Designing a nanobody against a Thioalkalivibrio glutaredoxin

The surface this nanobody covers on glutaredoxin from Thioalkalivibrio sp. has three parts: a short beta strand, nearby loops with charged side chains, and a helical patch rich in leucine and alanine. All the structures and outcomes described here are computed predictions, and none has been measured at the bench.

The target sequence is: MRFQVYLTQFCPYCQLARELLDRLGYEYQAIHVELEPHERRVMEERSGRTSVPQIFLDDTHIGGYDDLAALHRSGGLSRLVDAARGPEA

The starting nanobody is: EVQLLESGGGLVQPGGSLRLSCAASGRTSSIHLMGWFRQAPGKGREFVATIRWSGGNTYYGDSVKGRFTISRDNSKNTAYLQMNSLRAEDTAVYYCAASNLPVGTTRLSALYDYWGQGTQVTVSS

Predicted structure:
Amino acid sequence: MRFQVYLTQFCPYCQLARELLDRLGYEYQAIHVELEPHERRVMEERSGRTSVPQIFLDDTHIGGYDDLAALHRSGGLSRLVDAARGPEA
Amino acid sequence: EVQLLESGGGLVQPGGSLRLSCAASGRTSSIHLMGWFRQAPGKGREFVATIRWSGGNTYYGDSVKGRFTISRDNSKNTAYLQMNSLRAEDTAVYYCAASNLPVGTTRLSALYDYWGQGTQVTVSS
Repeated sequence: MRFQVYLTQFCPYCQLARELLDRLGYEYQAIHVELEPHERRVMEERSGRTSVPQIFLDDTHIGGYDDLAALHRSGGLSRLVDAARGPEA
Repeated sequence: EVQLLESGGGLVQPGGSLRLSCAASGRTSSIHLMGWFRQAPGKGREFVATIRWSGGNTYYGDSVKGRFTISRDNSKNTAYLQMNSLRAEDTAVYYCAASNLPVGTTRLSALYDYWGQGTQVTVSS
């Protein structure tokens, strides 16, 4: 399983998303969209959104920072991680 | 609790079309995702499509992308699966599923809390 974060360099919510994943001990791939127009198109297609950050765990779209934080507070992020690791997909 | 009721399955010729419906009842305000999975004889359950209940973002399995369309009707708490250009390999029992997990979209069946009883789709000449 792998977290992916679509982001730009100067983006406060992107920084908050990275800090949350770091605090929880989750590794992630940072995908910088400001320097790679192809990656911005991929983000928009996968998420249906044009804003950063956009956060994925494998093929599961979590959303932006607010979505990640809310999922974490509810225990849903742990459930998602367990399902991504577990014997059933 | 949420209850899901599927309808619209049947027998159809290759190249034909069919529309499945999944009506949700009960505590439907807790639903974040509605989706479809299918199971053919001798195979495991396969992800077909899912739609985010708020905002309408969709995600499709590779085998159906471009041929199937998932949609929803807010007023009826109903998800639809429009299946076009049907092929023999689409023959399966189709299951509607719903999740309370507030994610965008997911293909992970373990994250779906509620399941319908299934409806048979048979594609045969």

Residues are numbered sequentially along each chain, without an antibody numbering scheme. The binder's CDR3 loop supplies most of the starting interface, running along the target's strand at T60 and H61 and covering the helical surface around L71 and A83. CDR2 reaches the target's S47, R49 and D59. A script makes each mutant from the running best, against which it is then compared.

What does P102I do in CDR3? It is predicted to be highly deleterious. The binder's proline rests against target L71, and with isoleucine there the complex has no reliable predicted arrangement. Both residues are hydrophobic, so the likely loss is proline's ring, which restricts the backbone and may help shape the loop.

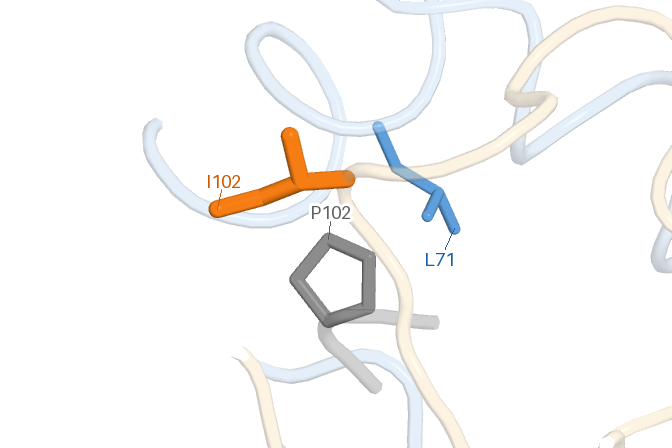
P102I overlaid on the earlier pose near target L71, with the old side chain in gray, the new one in orange and target residues in blue. Each close-up shows one of several predicted models, with close polar atoms joined by dashes; some don't hold up in repeat predictions, and the text doesn't count them.

How does G104R, two residues along, fare? The calculation strongly disfavors it. Binder G104 makes a backbone hydrogen bond to H61 in the target's strand, whereas the arginine mutant cannot be placed with confidence. A long, positive side chain may be a poor match for a region that includes target R49, though no contact confirms this.

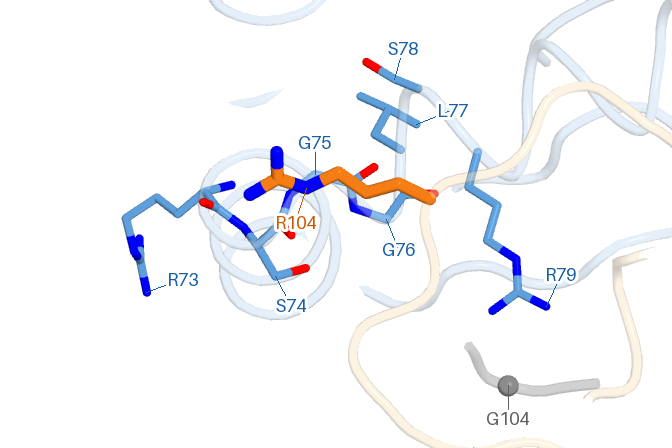
G104R overlaid on the earlier pose, with target residues R73 through R79.

What about A110G, later in CDR3? Predicted affinity decreases sharply. The binder's alanine only grazes target R79, A83 and E88, yet without its methyl group the binding mode becomes uncertain. Such light contacts do not explain the result. Glycine may make the loop too flexible.

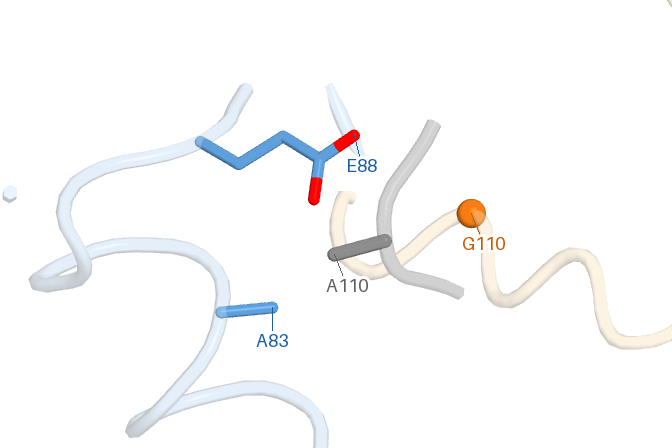
A110G overlaid on the earlier pose, with target A83 and E88.

What follows from R107K in CDR3? This mutant is far inferior by the score. Binder R107 lies against D59 in a target loop and forms a salt bridge with it, while the lysine version yields no dependable complex. Lysine keeps the charge, so the difference may lie in shape, since arginine ends in a broad, flat group that lysine lacks.

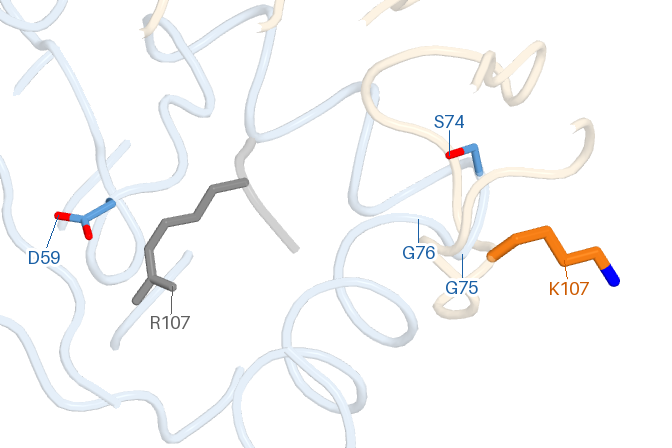
R107K overlaid on the earlier pose, with target D59, S74, G75 and G76.

How does CDR3 respond to S109I? The change is predicted to be beneficial, and the mutant becomes the running best. Binder S109 hydrogen bonds to target E88, and the isoleucine gives that up without finding a lasting partner. The contacts therefore leave the gain unexplained. One possibility is that the branched, hydrophobic side chain steadies the loop itself.

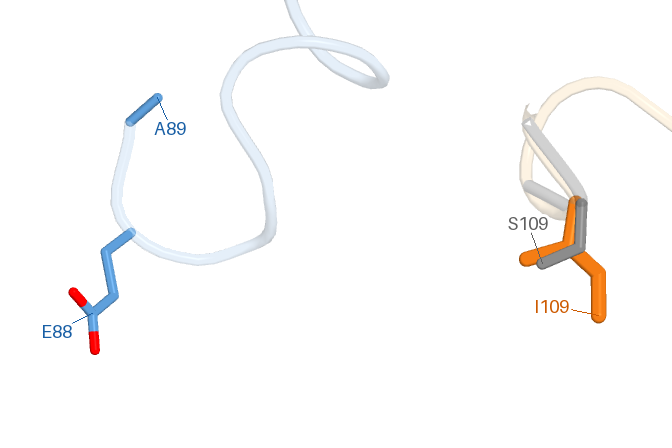
S109I with target E88 and A89.

With I109 in place, what does Y59N do in CDR2? Predicted affinity decreases. The binder's Y59 leans on the target's D59, and the smaller asparagine keeps no regular contact. Also lost are the hydrogen bond from binder N57 to the backbone of target S47 and the backbone bond between binder T105 and target H61. The tyrosine's reach probably helps seat this side of the interface.

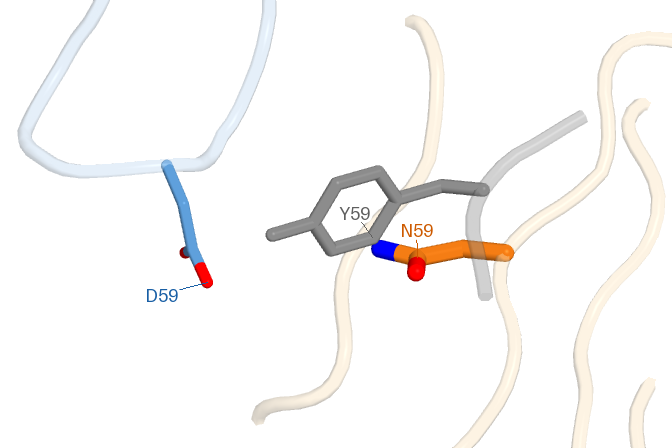
The binder's Y59N change with target D59.

What happens with R52Y, also in CDR2? It is disfavored by the calculation. Binder R52 sits close to target R49, a pairing of like charges, and the tyrosine removes that pairing but hardly reaches R49. Binder Y59 gains a hydrogen bond to target D59, while binder V103 loses its packing against target T60. Relieving an apparent repulsion seems not to be enough when packing is lost elsewhere.

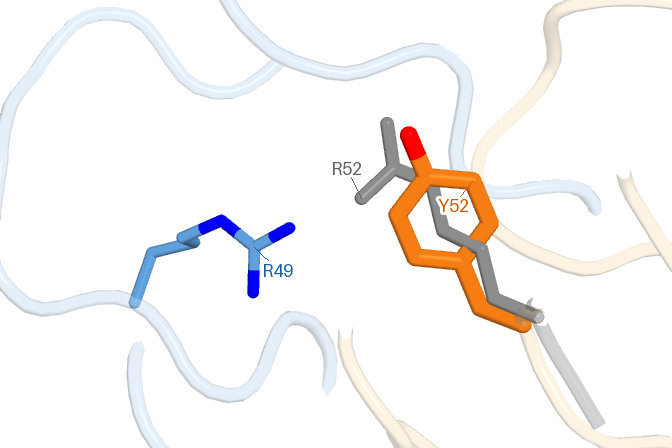
R52Y with target R49.

How does Y59R compare? It is predicted to be neutral, and the running best stays. The binder's arginine keeps the packing against target D59 and adds a salt bridge and a hydrogen bond to that residue's backbone. As with asparagine, however, the bonds from binder N57 to target S47 and from binder T105 to target H61 disappear. The gains and losses plausibly cancel.

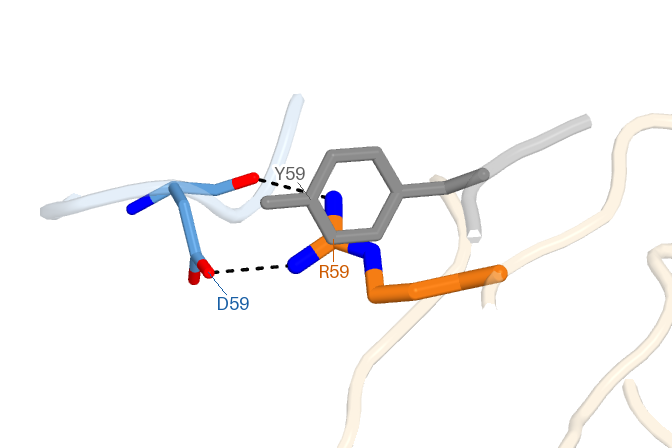
The binder's Y59R change with target D59.

What does A110Q bring to CDR3? It is predicted to be tolerated, with no real gain, and is not kept. In the running best, the backbone of binder A110 hydrogen bonds to target R79, whereas the glutamine only brushes R79 and A83. Taken with the glycine mutant, this suggests that having a side chain here matters more than its exact contacts.

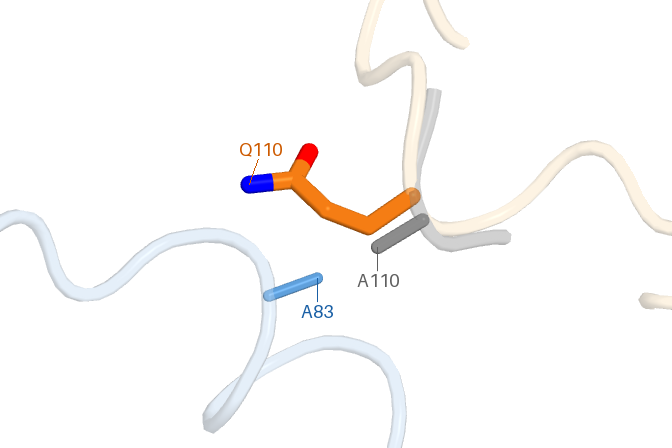
A110Q with target A83.

What if Y59R is combined with L111R in CDR3? The pair is predicted to be severely damaging. In the running best, binder Y59 touches target D59, and binder L111 nestles against the helical residues R79, L80 and A83. The double mutant has no trustworthy placement. Because Y59R alone is neutral on this same design, suspicion falls on L111R, which brings a positive charge to a largely hydrophobic patch beside target R79.

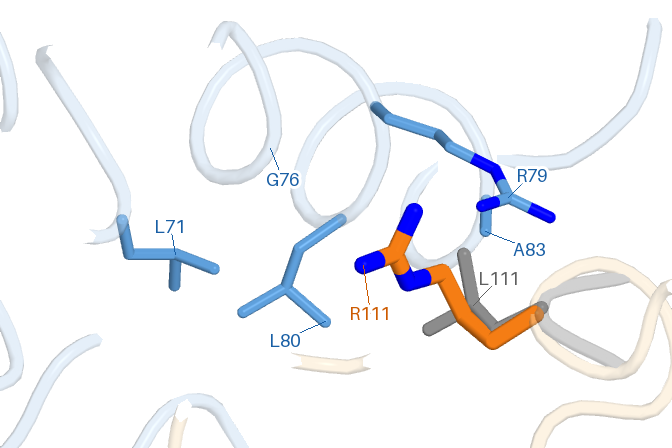
L111R overlaid on the earlier pose, with target L71, G76, R79, L80 and A83.

What if N100S and R107Y are made together in CDR3? This mutant is superior by the score, and both changes are carried forward. Neither asparagine nor serine at binder position 100 holds a contact with the target. At position 107, the salt bridge to target D59 gives way to tyrosine packing against the same residue. Binder Y59 also gains a hydrogen bond to D59, and binder V103 comes away from target T60.

Tyrosine shares with arginine a flat group that lysine lacks, so shape may count for more than charge at position 107. The two changes arrive together, though, and this comparison cannot divide the credit.

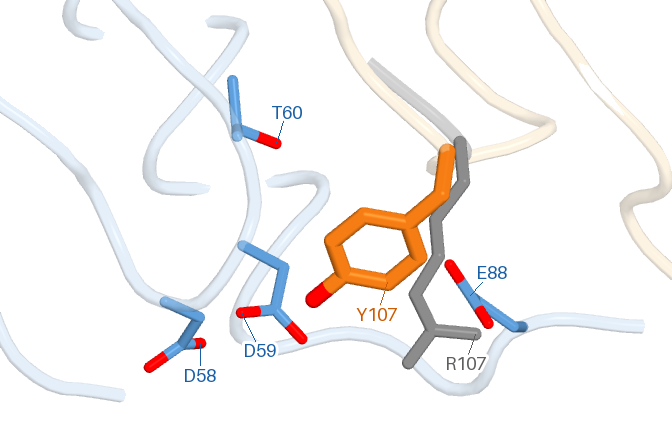
R107Y with target D58, D59, T60 and E88.

How do N57T in CDR2 and L108G in CDR3 fare as a pair? Predicted affinity decreases steeply. Binder N57 hydrogen bonds to the backbone of target S47, binder L108 covers target A83 and A84, and the mutant has no clear binding mode. Threonine may be too short for that bond, while glycine removes a hydrophobic side chain and loosens the loop. Either change, or both, could be responsible.

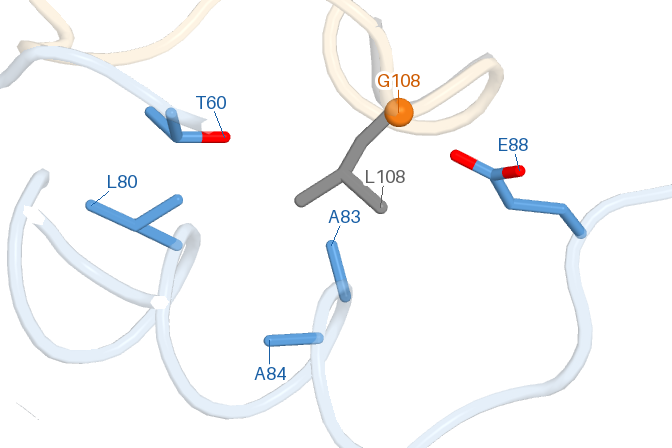
L108G overlaid on the earlier pose, with target T60, L80, A83, A84 and E88.

What comes of Y107R and I109S, which restore two starting residues? The calculation heavily disfavors them. In the running best, binder Y107 rests on target D59 and binder I109 has no persistent partner on the target. After the reversal, the nanobody cannot be positioned reliably. This mutant is simply the starting design plus N100S, so that change appears insufficient on its own, and Y107, I109 or both seem to be needed with it.

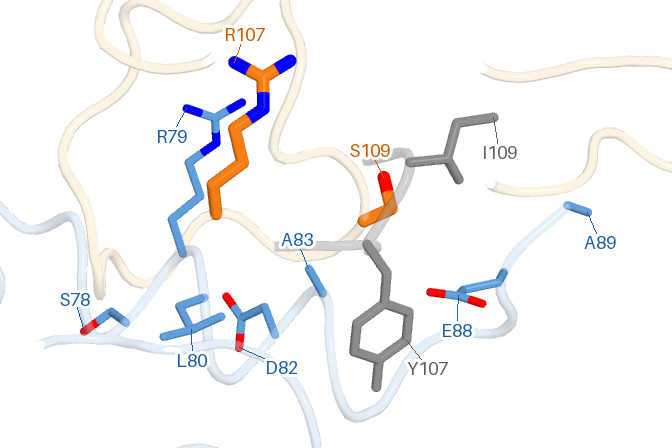
Y107R and I109S overlaid on the earlier pose, with target residues including R79, L80, A83 and E88.

What is the effect of L101Y in CDR3? It is predicted to be neutral, so the leucine stays. Binder L101 contacts target L71 and G76, and the tyrosine shifts toward G76 and R79. Binder P102 picks up target A70, but binder L111 loses target A83 and binder D113 loses its salt bridge to target R79. The larger ring seems to fit by trading some contacts for others.

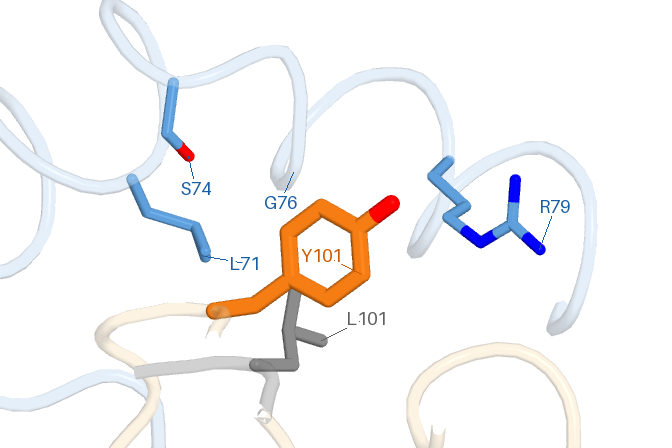
L101Y with target L71, S74, G76 and R79.

What does L111P do to CDR3? It is far inferior by the score. The binder's leucine lies across target R79, L80 and A83, and no convincing complex emerges with proline. Proline has less reach and also constrains the backbone, so it could spoil both the packing and the path of the loop.

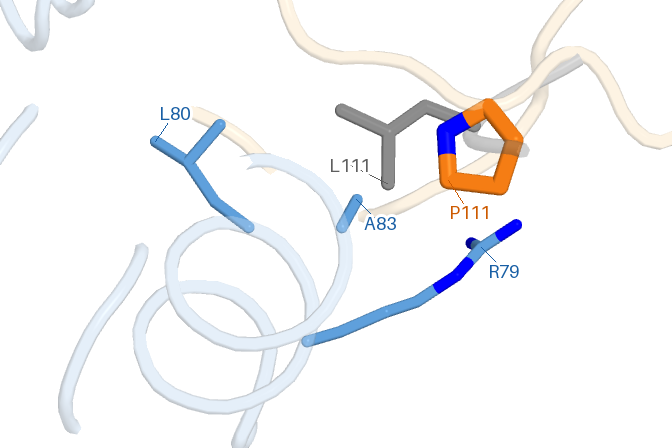
L111P overlaid on the earlier pose, with target R79, L80 and A83.

And L111R by itself? It is predicted to be strongly deleterious. With the leucine that covers target R79, L80 and A83 replaced, the nanobody's position is again uncertain. This supports the idea that L111R is enough to sink the earlier pair with Y59R. Arginine has ample length, so the patch probably needs a side chain that is hydrophobic as well as long enough.

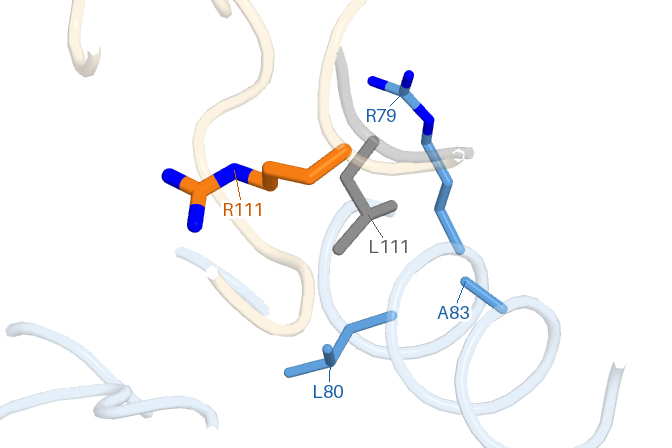
L111R overlaid on the earlier pose, with target R79, L80 and A83.

What happens with G104Y in CDR3? Predicted affinity increases greatly, and the mutant becomes the running best. Before the change, binder G104 makes backbone hydrogen bonds with target H61 and I62. Tyrosine keeps the bond to H61, drops the one to I62, and packs against target R49, H61 and G63. Binder V103 regains target T60 and binder R52 is no longer close to target R49, although binder N57 loses its bond to target S47.

The likely reason is that the ring covers surface that glycine leaves bare, while the backbone stays paired with the strand. A neutral aromatic group can lie comfortably against arginine and histidine, whereas the arginine tried here on the starting design would bring a like charge toward target R49.

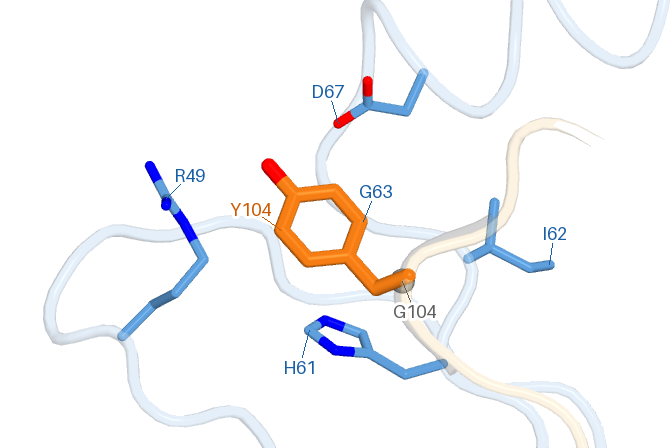
G104Y with target R49, H61, I62, G63 and D67.

This mutant is the best design overall. It carries N100S, G104Y, R107Y and S109I, is far superior to the start by the score, and has a confidently predicted interface.

Its sequence is: EVQLLESGGGLVQPGGSLRLSCAASGRTSSIHLMGWFRQAPGKGREFVATIRWSGGNTYYGDSVKGRFTISRDNSKNTAYLQMNSLRAEDTAVYYCAASSLPVYTTYLIALYDYWGQGTQVTVSS

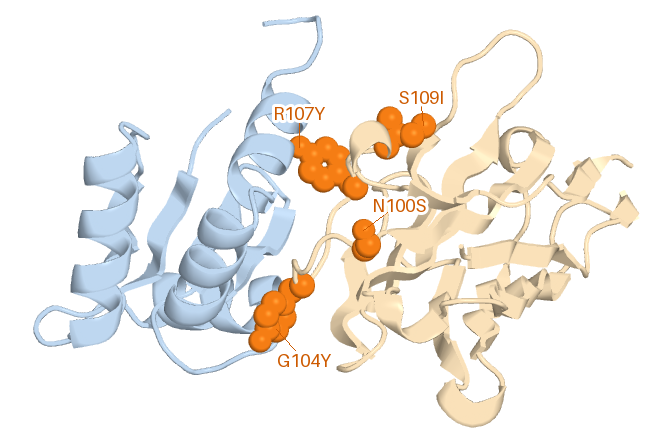
The whole final complex, with the target in pale blue, the binder in pale orange and the side chains that differ from the start as orange spheres.

The predictions favor a binder whose CDR3 pairs with the target's strand and covers the helices beside it. Along the strand, binder positions 104 and 105 bond to the backbone of target H61, and binder T106 hydrogen bonds to target T60. A tyrosine at 104 gives the clearest gain. Over the helices, the favored side chains are hydrophobic: binder L101, P102 and V103 around target L71, and binder L108 and L111 around target A83, with binder D113 forming a salt bridge to target R79. At target D59, the preferred design has tyrosines at binder positions 59 and 107, the latter tested only alongside S100, and arginine does about as well at 59. Isoleucine is favored over serine at binder position 109 despite having no steady target contact.

The calculations argue against replacing the binder's P102 with isoleucine, putting arginine at 104 or 111, proline at 111, lysine at 107 or glycine at 110, and pairing N57T with L108G. Less severely, they disfavor asparagine at 59 and tyrosine at 52. On this surface, they reward uncharged packing around an intact strand pairing more than added positive charge.